# Nanobody side chains at the surface of a DUF5666 protein

The target is a DUF5666 domain-containing protein from an Alphaproteobacteria bacterium, and the binder is a nanobody of 120 residues.

Target sequence: MPSRFVLGTTLLGVLVAPLNSFAQSAPLPYGMVKVGDQTKQSIGIVQQLQNGDRACYMVLKDTRGKEFTELASFDFCSWNIIGKRVTLTYRIEEVMAESCQGNPRCMKKDKVALIVDVKVMR

Starting nanobody: EVQLAESGGGLVEPGGSLRLSCAASGRGPYPNIMGWGRQAPGKQRELVATITSNGKTDYVDSVKGRFTISRDNAKNTVYLQMNSLKPEDTAVYYCNAIVFKPGSPPDNSWGQGTQVTVSS

The two are predicted to dock like this:
């Protein structure tokens, strides 16, 4: 008596589509890291550092030469890293909410993937 | 997309003052950075002054102490007070707005420009 359907295996649902789906969360490509629910580039050449309202805005070129922007801790805007290839470490941090529109009296916060460490590569 | 309209340029004697204004309009995110660039005849455009939405300012060395950037967020307007003007300040002055979006290139907008001429 195959009872049942311990085909609860099917209930594991896993066997059907998931094998490929589960395994297809394959390791991230070189230069990519997971930060919370996001996938972020961990390598780039720093193009611009701009002091901003919510963070230091860092503009980088990725390994394909495309520009991307990230929020970084304020201290990085004074670093001498423009033109350097770097590795980036992110954490989920609270910053002034975008909806605050720079108003210093606004106490709203957003959680963002913030660059909290930068290491120069060769 | 952000639309930028400059005003306040003109002819002024050396040592004089001008106040430039730039109103930002259009749909889209509030600009993280606003500022002013200038382009003298035969030269490339250079950034002159920037201000964040929370009032942090930055200037190129050649204008520090003479120019003051300010921002009225209620009017979505940025100003450049230009004092102690010199002939080398002669240029077309362009308003600038920058929106930074994580994961994307920065969105950079420029106005049409206003002429500033400093001469005797």
């Amino acid at each position: 008596m195959p009872s049942r359907f311990v085909l609860g295996t099917t209930l594991l649902g896993v066997l059907v589509a998931p094998l490929n789906s589960f395994a297809q969360s394959a390791p991230l490509p070189y230069g990519m890291v997971k930060v919370g629910d996001q996938t972020k580039q961990s390598i780039g050449i720093v193009q611009q550092l701009q002091n901003g309202d919510r963070a230091c805005y860092m503009v980088l070129k990725d390994t394909r030469g495309k520009e991307f922007t990230e929020l970084a801790s304020f201290d990085f805007c004074s670093w001498n890293i423009i033109g350097k290839r770097v590795t980036l470490t992110y954490r989920i941090e609270e910053v002034m909410a975008e909806s605050c529109q720079g108003n210093p009296r606004c106490m709203k916060k957003d959680k963002v993937a913030l660059i909290v460490d930068v290491k120069v590569m060769r | 997309e952000v639309q930028l309209a400059e005003s306040g340029g003109g002819l002024v004697e050396p040592g004089g003052s001008l106040r430039l204004s730039c109103a930002a309009s259009g749909r889209g995110p509030y600009p993280n950075i606003m500022g002013w660039g200038r382009q003298a005849p035969g030269k490339q455009r250079e950034l002159v002054a920037t201000i964040t939405s929370n009032g942090k300012t930055d200037y190129v060395d050649s204008v520090k102490g003479r120019f003051t950037i300010s921002r009225d967020n209620a009017k979505n307007t940025v100003y450049l007070q230009m004092n102690s003007l010199k002939p080398e300040d002669t240029a077309v002055y362009y308003c600038n707005a920058i929106v930074f979006k994580p994961g994307s290139p920065p969105d950079n907008s420029w106005g049409q420009g206003t002429q500033v001429t400093v001469s005797s």

The site spans strands of the target that carry Gln48, Gln50, Tyr57, Val59 and Glu67 through Leu71, along with loops around Asp53 and Gln101. The nanobody meets it with its three binding loops, CDR1, CDR2 and CDR3. Residues are numbered sequentially along each chain, without an antibody numbering scheme.

Every structure here is a prediction, and every verdict on binding is inferred from those structures, with nothing measured. Each variant makes its swaps in the current lead, the best nanobody so far, and is compared with it.

## CDR2 and the far end of CDR3

What does Ser53Ala do in CDR2? It is predicted to be neutral, so the starting design remains the current lead. The serine hydrogen-bonds to the target's Asp53 and rests against it, whereas alanine only grazes the target's Asp53, Gln101 and Gly102. The hydroxyl therefore seems dispensable, perhaps because water can serve the aspartate just as well.

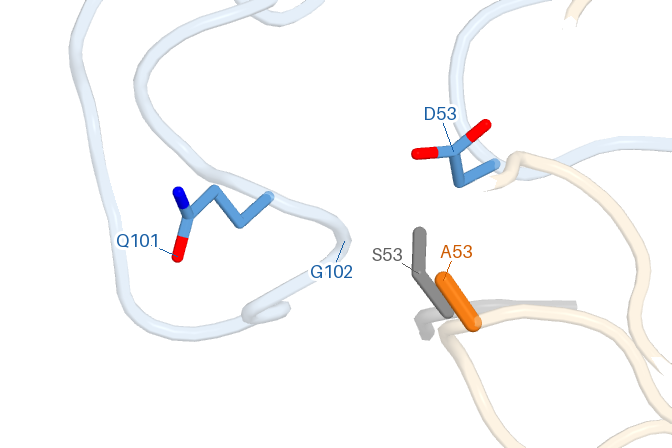
Ser53Ala beside the target's Asp53, Gln101 and Gly102, with the old side chain in gray, the new one in orange and target residues in blue. Here and below, any dashes link polar atoms that lie close in one sampled model; the description keeps to bonds found in a majority of the models.

What if Ser53Ala is paired with Pro106Lys in CDR3? This variant is predicted to strengthen binding, and both swaps pass into the new lead. Since Ser53Ala alone changes little, the gain probably comes from position 106. Proline there leans on the target's Val59, while lysine hydrogen-bonds to the target's Gln48 and uses its backbone to bond with Glu67. The binder's Lys101 also gains a backbone hydrogen bond to the target's Thr69. Unlike proline, lysine has a backbone NH to donate, and its positive charge may suit the nearby glutamate.

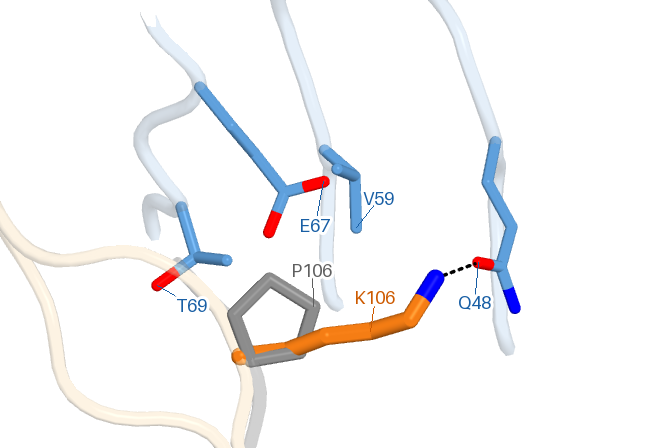
Pro106Lys with the target's Gln48, Val59, Glu67 and Thr69.

How do Asn54Trp and Pro105Thr fare together? They are predicted to be harmless but bring no gain, and neither is kept. Asparagine simply lies against the target's Asp53. Tryptophan adds a backbone hydrogen bond to that residue, spreads over the target's Met96, Gly102, Asn103 and Pro104, and bonds to the Gly102 backbone. Threonine sits against the target's Glu67, as proline does. The contacts do not explain why so much added surface earns nothing.

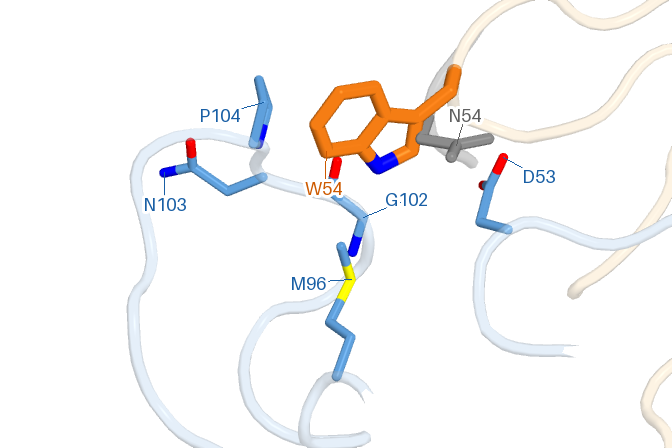
Asn54Trp with the target's Asp53, Met96, Gly102, Asn103 and Pro104.

## Around the target's Tyr57 and Asp53

What comes of Asn32Met in CDR1 with Asn54Asp in CDR2? The pair is predicted to be strongly deleterious, and the nanobody can no longer be placed reliably on the target. In the current lead, Asn32 touches and hydrogen-bonds to the target's Tyr57, a bond that methionine is poorly equipped to make. Aspartate at 54 would also set a negative charge beside the target's Asp53. Either swap could be responsible.

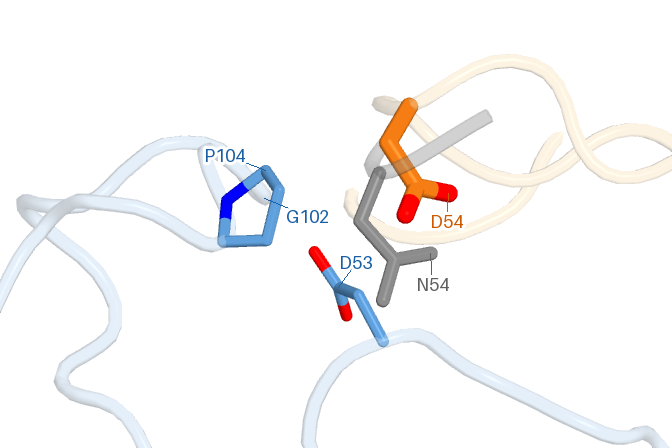
Asn54Asp with the target's Asp53, Gly102 and Pro104.

And Tyr30Val with Phe100His? This variant is expected to be a much weaker binder, with no trustworthy model of how it docks. In the current lead, Tyr30 hydrogen-bonds to the target's Asp53 and lies against Glu98 and Gln101, while Phe100 nestles among the target's Gln50, Tyr57, Val59 and Thr69. Valine lacks the tyrosine's reach and hydroxyl, and histidine is smaller and more polar than phenylalanine. Both losses are plausible causes, and this variant cannot separate them.

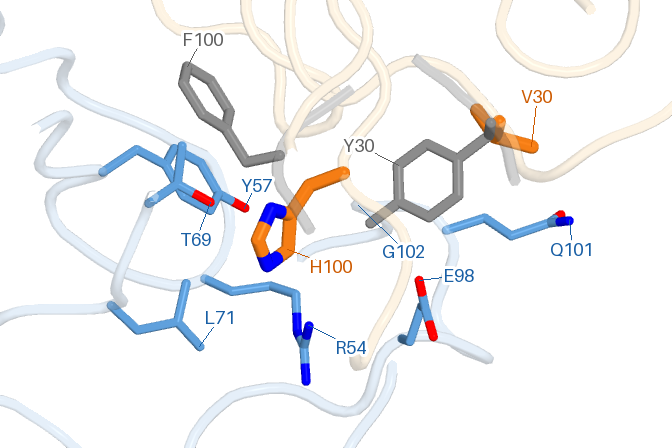
Phe100His and Tyr30Val laid onto the earlier design's pose, with target residues including Tyr57, Thr69, Glu98 and Gln101.

What happens with Asn32Ala alone? It is predicted to weaken binding and is set aside. Alanine still touches the target's Tyr57 but loses the asparagine's hydrogen bond to it. With no other swap involved, this suggests that position 32 earns its place through the polar amide, and that mere contact with the tyrosine is not enough.

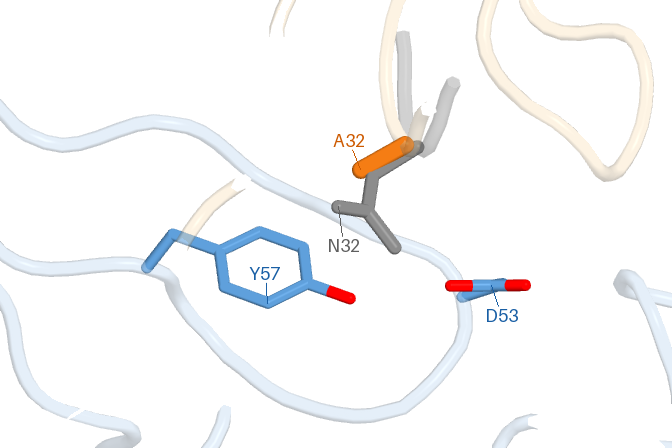
Asn32Ala with the target's Asp53 and Tyr57.

How does Asn54Asp behave alongside Phe100Val? The combination is far inferior by the score, and its binding mode is left uncertain. Valine is hydrophobic, but probably too short to fill the phenylalanine's space among the target's Gln50, Tyr57, Val59 and Thr69. Aspartate again risks repulsion from the target's Asp53. Both variants carrying Asn54Asp fare very poorly, though each has a second swap that could account for it.

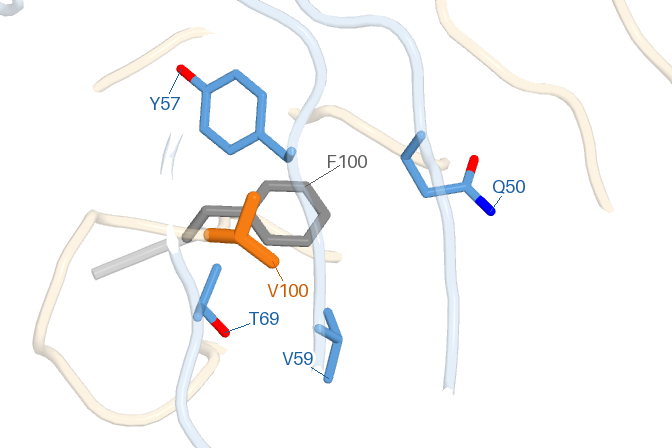
Phe100Val with the target's Gln50, Tyr57, Val59 and Thr69.

What about Asn54Ser? This swap is predicted to be beneficial and joins Ser53Ala and Pro106Lys in the current lead. Where asparagine only rests against the target's Asp53, serine hydrogen-bonds to it through both backbone and side chain. A short, uncharged donor appears well placed to meet the carboxylate. The earlier tryptophan makes the backbone bond too, so the hydroxyl may be what sets serine apart.

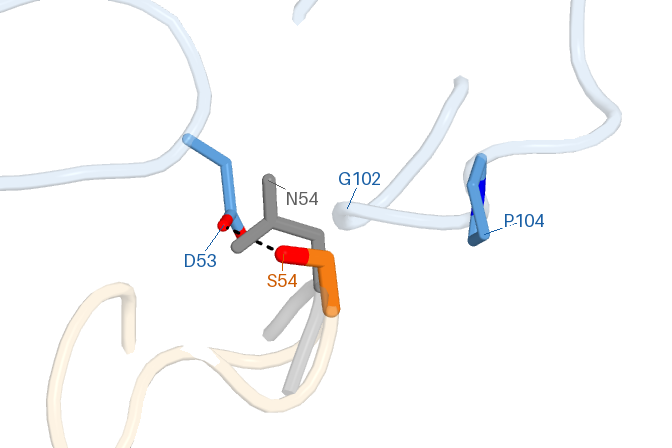
Asn54Ser with the target's Asp53, Gly102 and Pro104.

## CDR3 along the Thr69 strand

What follows from Pro102Gly with Pro105Glu? Together they are predicted to be very harmful. The prolines lie against the target's Leu71 and Glu67 respectively, and neither replacement keeps a stable contact. The nanobody shifts, so that its Tyr30 leaves the target's Gln101, its Asn32 loses the bond to Tyr57 and its Phe100 leaves Val59. New contacts, from the binder's Thr50 to the target's Gln50 and from the binder's Asp58 to the target's Asn51, do not compensate. Removing both prolines may loosen the loop, and the new glutamate may be repelled by Glu67.

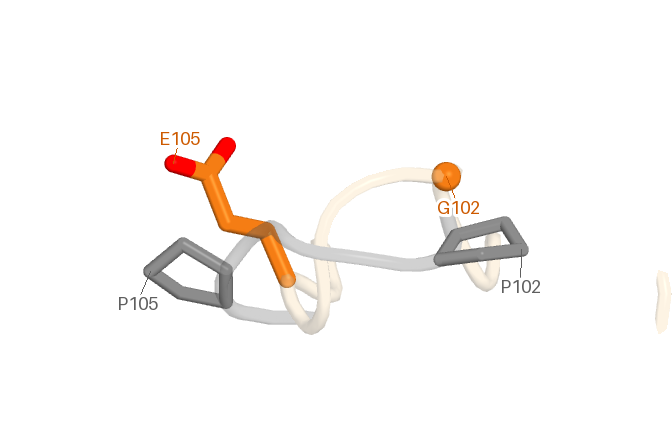
Pro102Gly and Pro105Glu, with the old binder laid onto the new pose and no target residue close enough to be drawn.

Where do Phe100Glu and Gly103Ser lead? They are predicted to weaken binding sharply, and no dependable pose emerges. Glutamate would put a charge where the phenyl ring meets the target's Tyr57 and Val59. Gly103 pairs backbone to backbone with the target's Thr69, possibly in a conformation that a residue with a side chain adopts less easily. The blame cannot be divided between them.

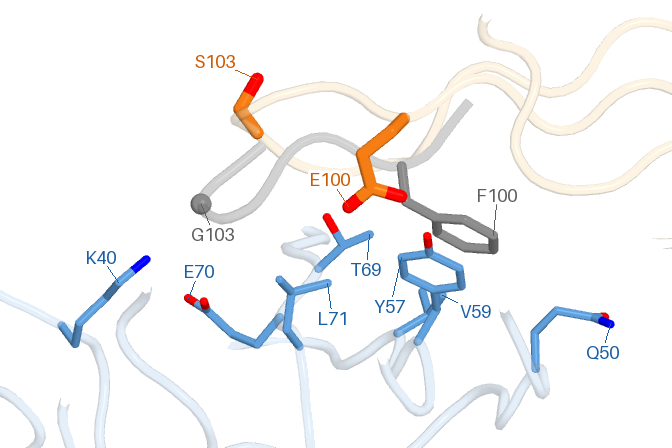
Phe100Glu and Gly103Ser laid onto the earlier design's pose, with target residues including Gln50, Tyr57, Val59 and Thr69.

What is the effect of Asn32Tyr with Phe100Tyr? The variant is expected to be a weaker binder than the current lead. Tyr32 finds no lasting contact in place of the asparagine's bond to the target's Tyr57. Tyr100 keeps the target's Tyr57 and Thr69, but trades Gln50 and Val59 for Glu70, Leu71 and a hydrogen bond to Lys40.

The pose moves as well. The binder's Pro31 takes over from Tyr30 at the target's Gln101, and the binder's Ile33 reaches the target's Gly52 and Tyr57. Meanwhile CDR3 loses the Lys101 bond to the target's Thr69 and the Pro102 contact with Leu71. Because Asn32Ala is already unfavorable in the predictions, losing the asparagine may be explanation enough.

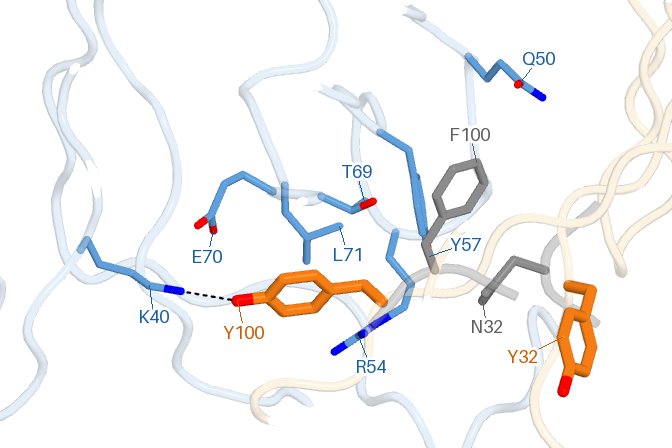
Phe100Tyr and Asn32Tyr with target residues including Lys40, Tyr57, Thr69, Glu70 and Leu71.

How does Pro102Ile compare? It is predicted to be neutral, and the current lead keeps its proline. Isoleucine preserves the contact with the target's Leu71 and extends to Tyr57, but the binder's Lys101 loses its backbone bond to the target's Thr69. The extra hydrophobic contact and the lost bond may roughly cancel.

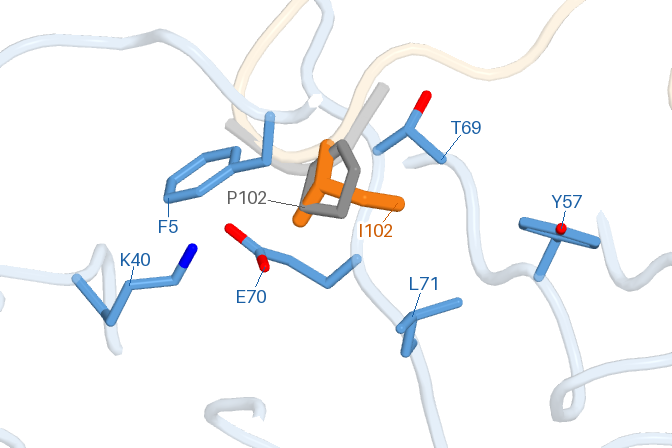
Pro102Ile with target residues including Tyr57, Thr69 and Leu71.

What results from Lys101Pro with Gly103Thr? These swaps are predicted to be severely deleterious, and the nanobody docks differently. Both original residues use their backbones to hydrogen-bond with the target's Thr69. Afterwards, Pro101 lies against the target's Glu94, Val95 and Lys109, and Thr103 has no consistent partner. Proline restricts the backbone and removes its NH, while branched threonine is a poor mimic of glycine, so either might undo the pairing.

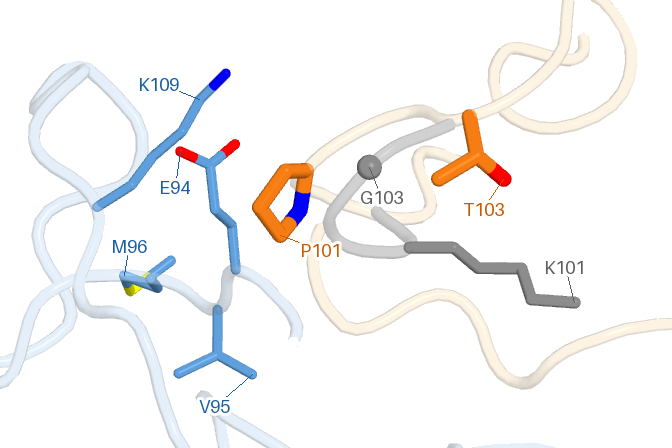
Lys101Pro and Gly103Thr, with the old binder laid onto the new pose, near the target's Glu94, Val95, Met96 and Lys109.

## Beside the target's Gly52 and Gln48

What does Thr52Ile change in CDR2? It is predicted to be harmful and is not carried forward. Both side chains sit against the target's Gly52 and Asp53, but only threonine hydrogen-bonds to the aspartate. The binder's Lys56 also loses its bond to the backbone of the target's Gly52, and a bond gained between the binder's Lys106 and the target's Gln48 does not make up the difference. This loop seems to need a polar partner.

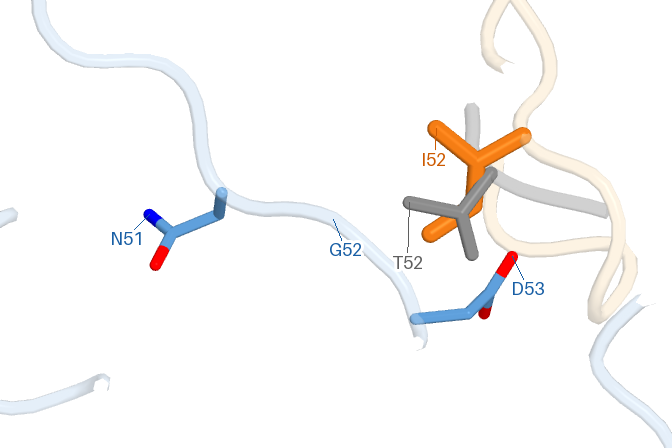
Thr52Ile with the target's Asn51, Gly52 and Asp53.

And Ile98Glu in CDR3? This swap is predicted to weaken binding greatly, leaving no credible docked arrangement. Isoleucine only brushes the target's Gln48, so its contacts with the target do not explain the effect. It may instead support the shape of CDR3, a hydrophobic role that a charged side chain would fill poorly.

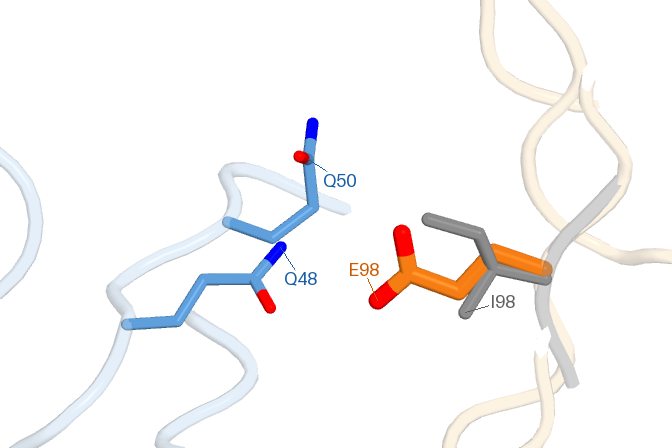
Ile98Glu laid onto the earlier design's pose, with the target's Gln48 and Gln50.

How do Thr52Val and Ser104Lys fare? The variant is inferior by the score, so the current lead stands. Valine has nearly threonine's shape and still touches the target's Gly52 and Asp53, yet the hydrogen bond to Asp53 disappears, as does the bond from the binder's Lys56 to the target's Gly52. Lys104 retains the serine's backbone bonds to the target's Thr69. The resemblance to Thr52Ile points to the missing hydroxyl, although a cost from the lysine cannot be excluded.

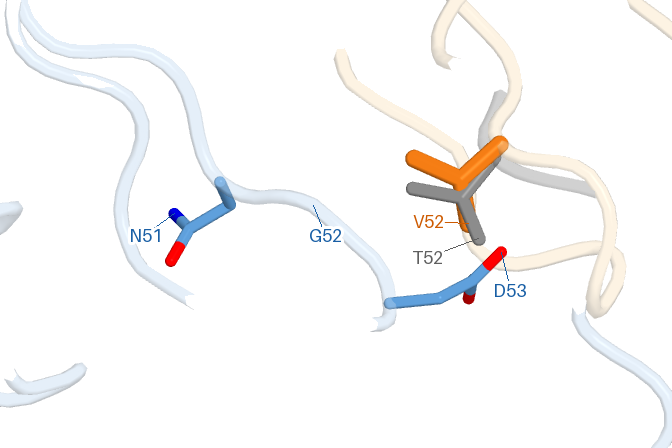
Thr52Val with the target's Asn51, Gly52 and Asp53.

## The whole interface

The best design overall carries Ser53Ala, Asn54Ser and Pro106Lys. It is expected to be a much stronger binder than the starting nanobody, and its interface is modelled with confidence. In that model, Ala53 makes a backbone hydrogen bond to the target's Asp53, and Lys106 forms both a backbone bond and a salt bridge with the target's Glu67.

Final nanobody: EVQLAESGGGLVEPGGSLRLSCAASGRGPYPNIMGWGRQAPGKQRELVATITASGKTDYVDSVKGRFTISRDNAKNTVYLQMNSLKPEDTAVYYCNAIVFKPGSPKDNSWGQGTQVTVSS

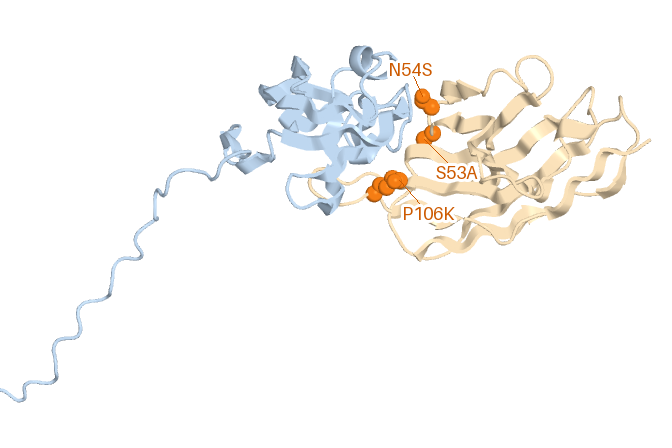
The final complex, with the target in pale blue, the binder in pale orange and the side chains that differ from the start as orange spheres.

What, then, does this target want from a binder? At its Asp53 loop, the predictions favor small hydroxyl side chains, namely the binder's Thr52 and Ser54, while alanine suffices at 53. At its Tyr57, they favor the hydrogen-bonding amide of Asn32. Along its Thr69 strand, they favor a CDR3 that preserves the backbone bonds of Lys101, Gly103 and Ser104, with proline or isoleucine at 102 against the target's Leu71 and lysine at 106 beside its Glu67. Phe100 also looks worth keeping, since every variant that replaces it does worse, though always with a second swap present.

The predictions argue against hydrophobic replacements for the binder's Thr52, removal of its Asn32 amide, and glutamate in place of its Ile98. More tentatively, since the evidence comes from paired swaps, they disfavor acidic side chains facing the target's Asp53 or Glu67, and changes that loosen or constrain the CDR3 backbone where it pairs with the target.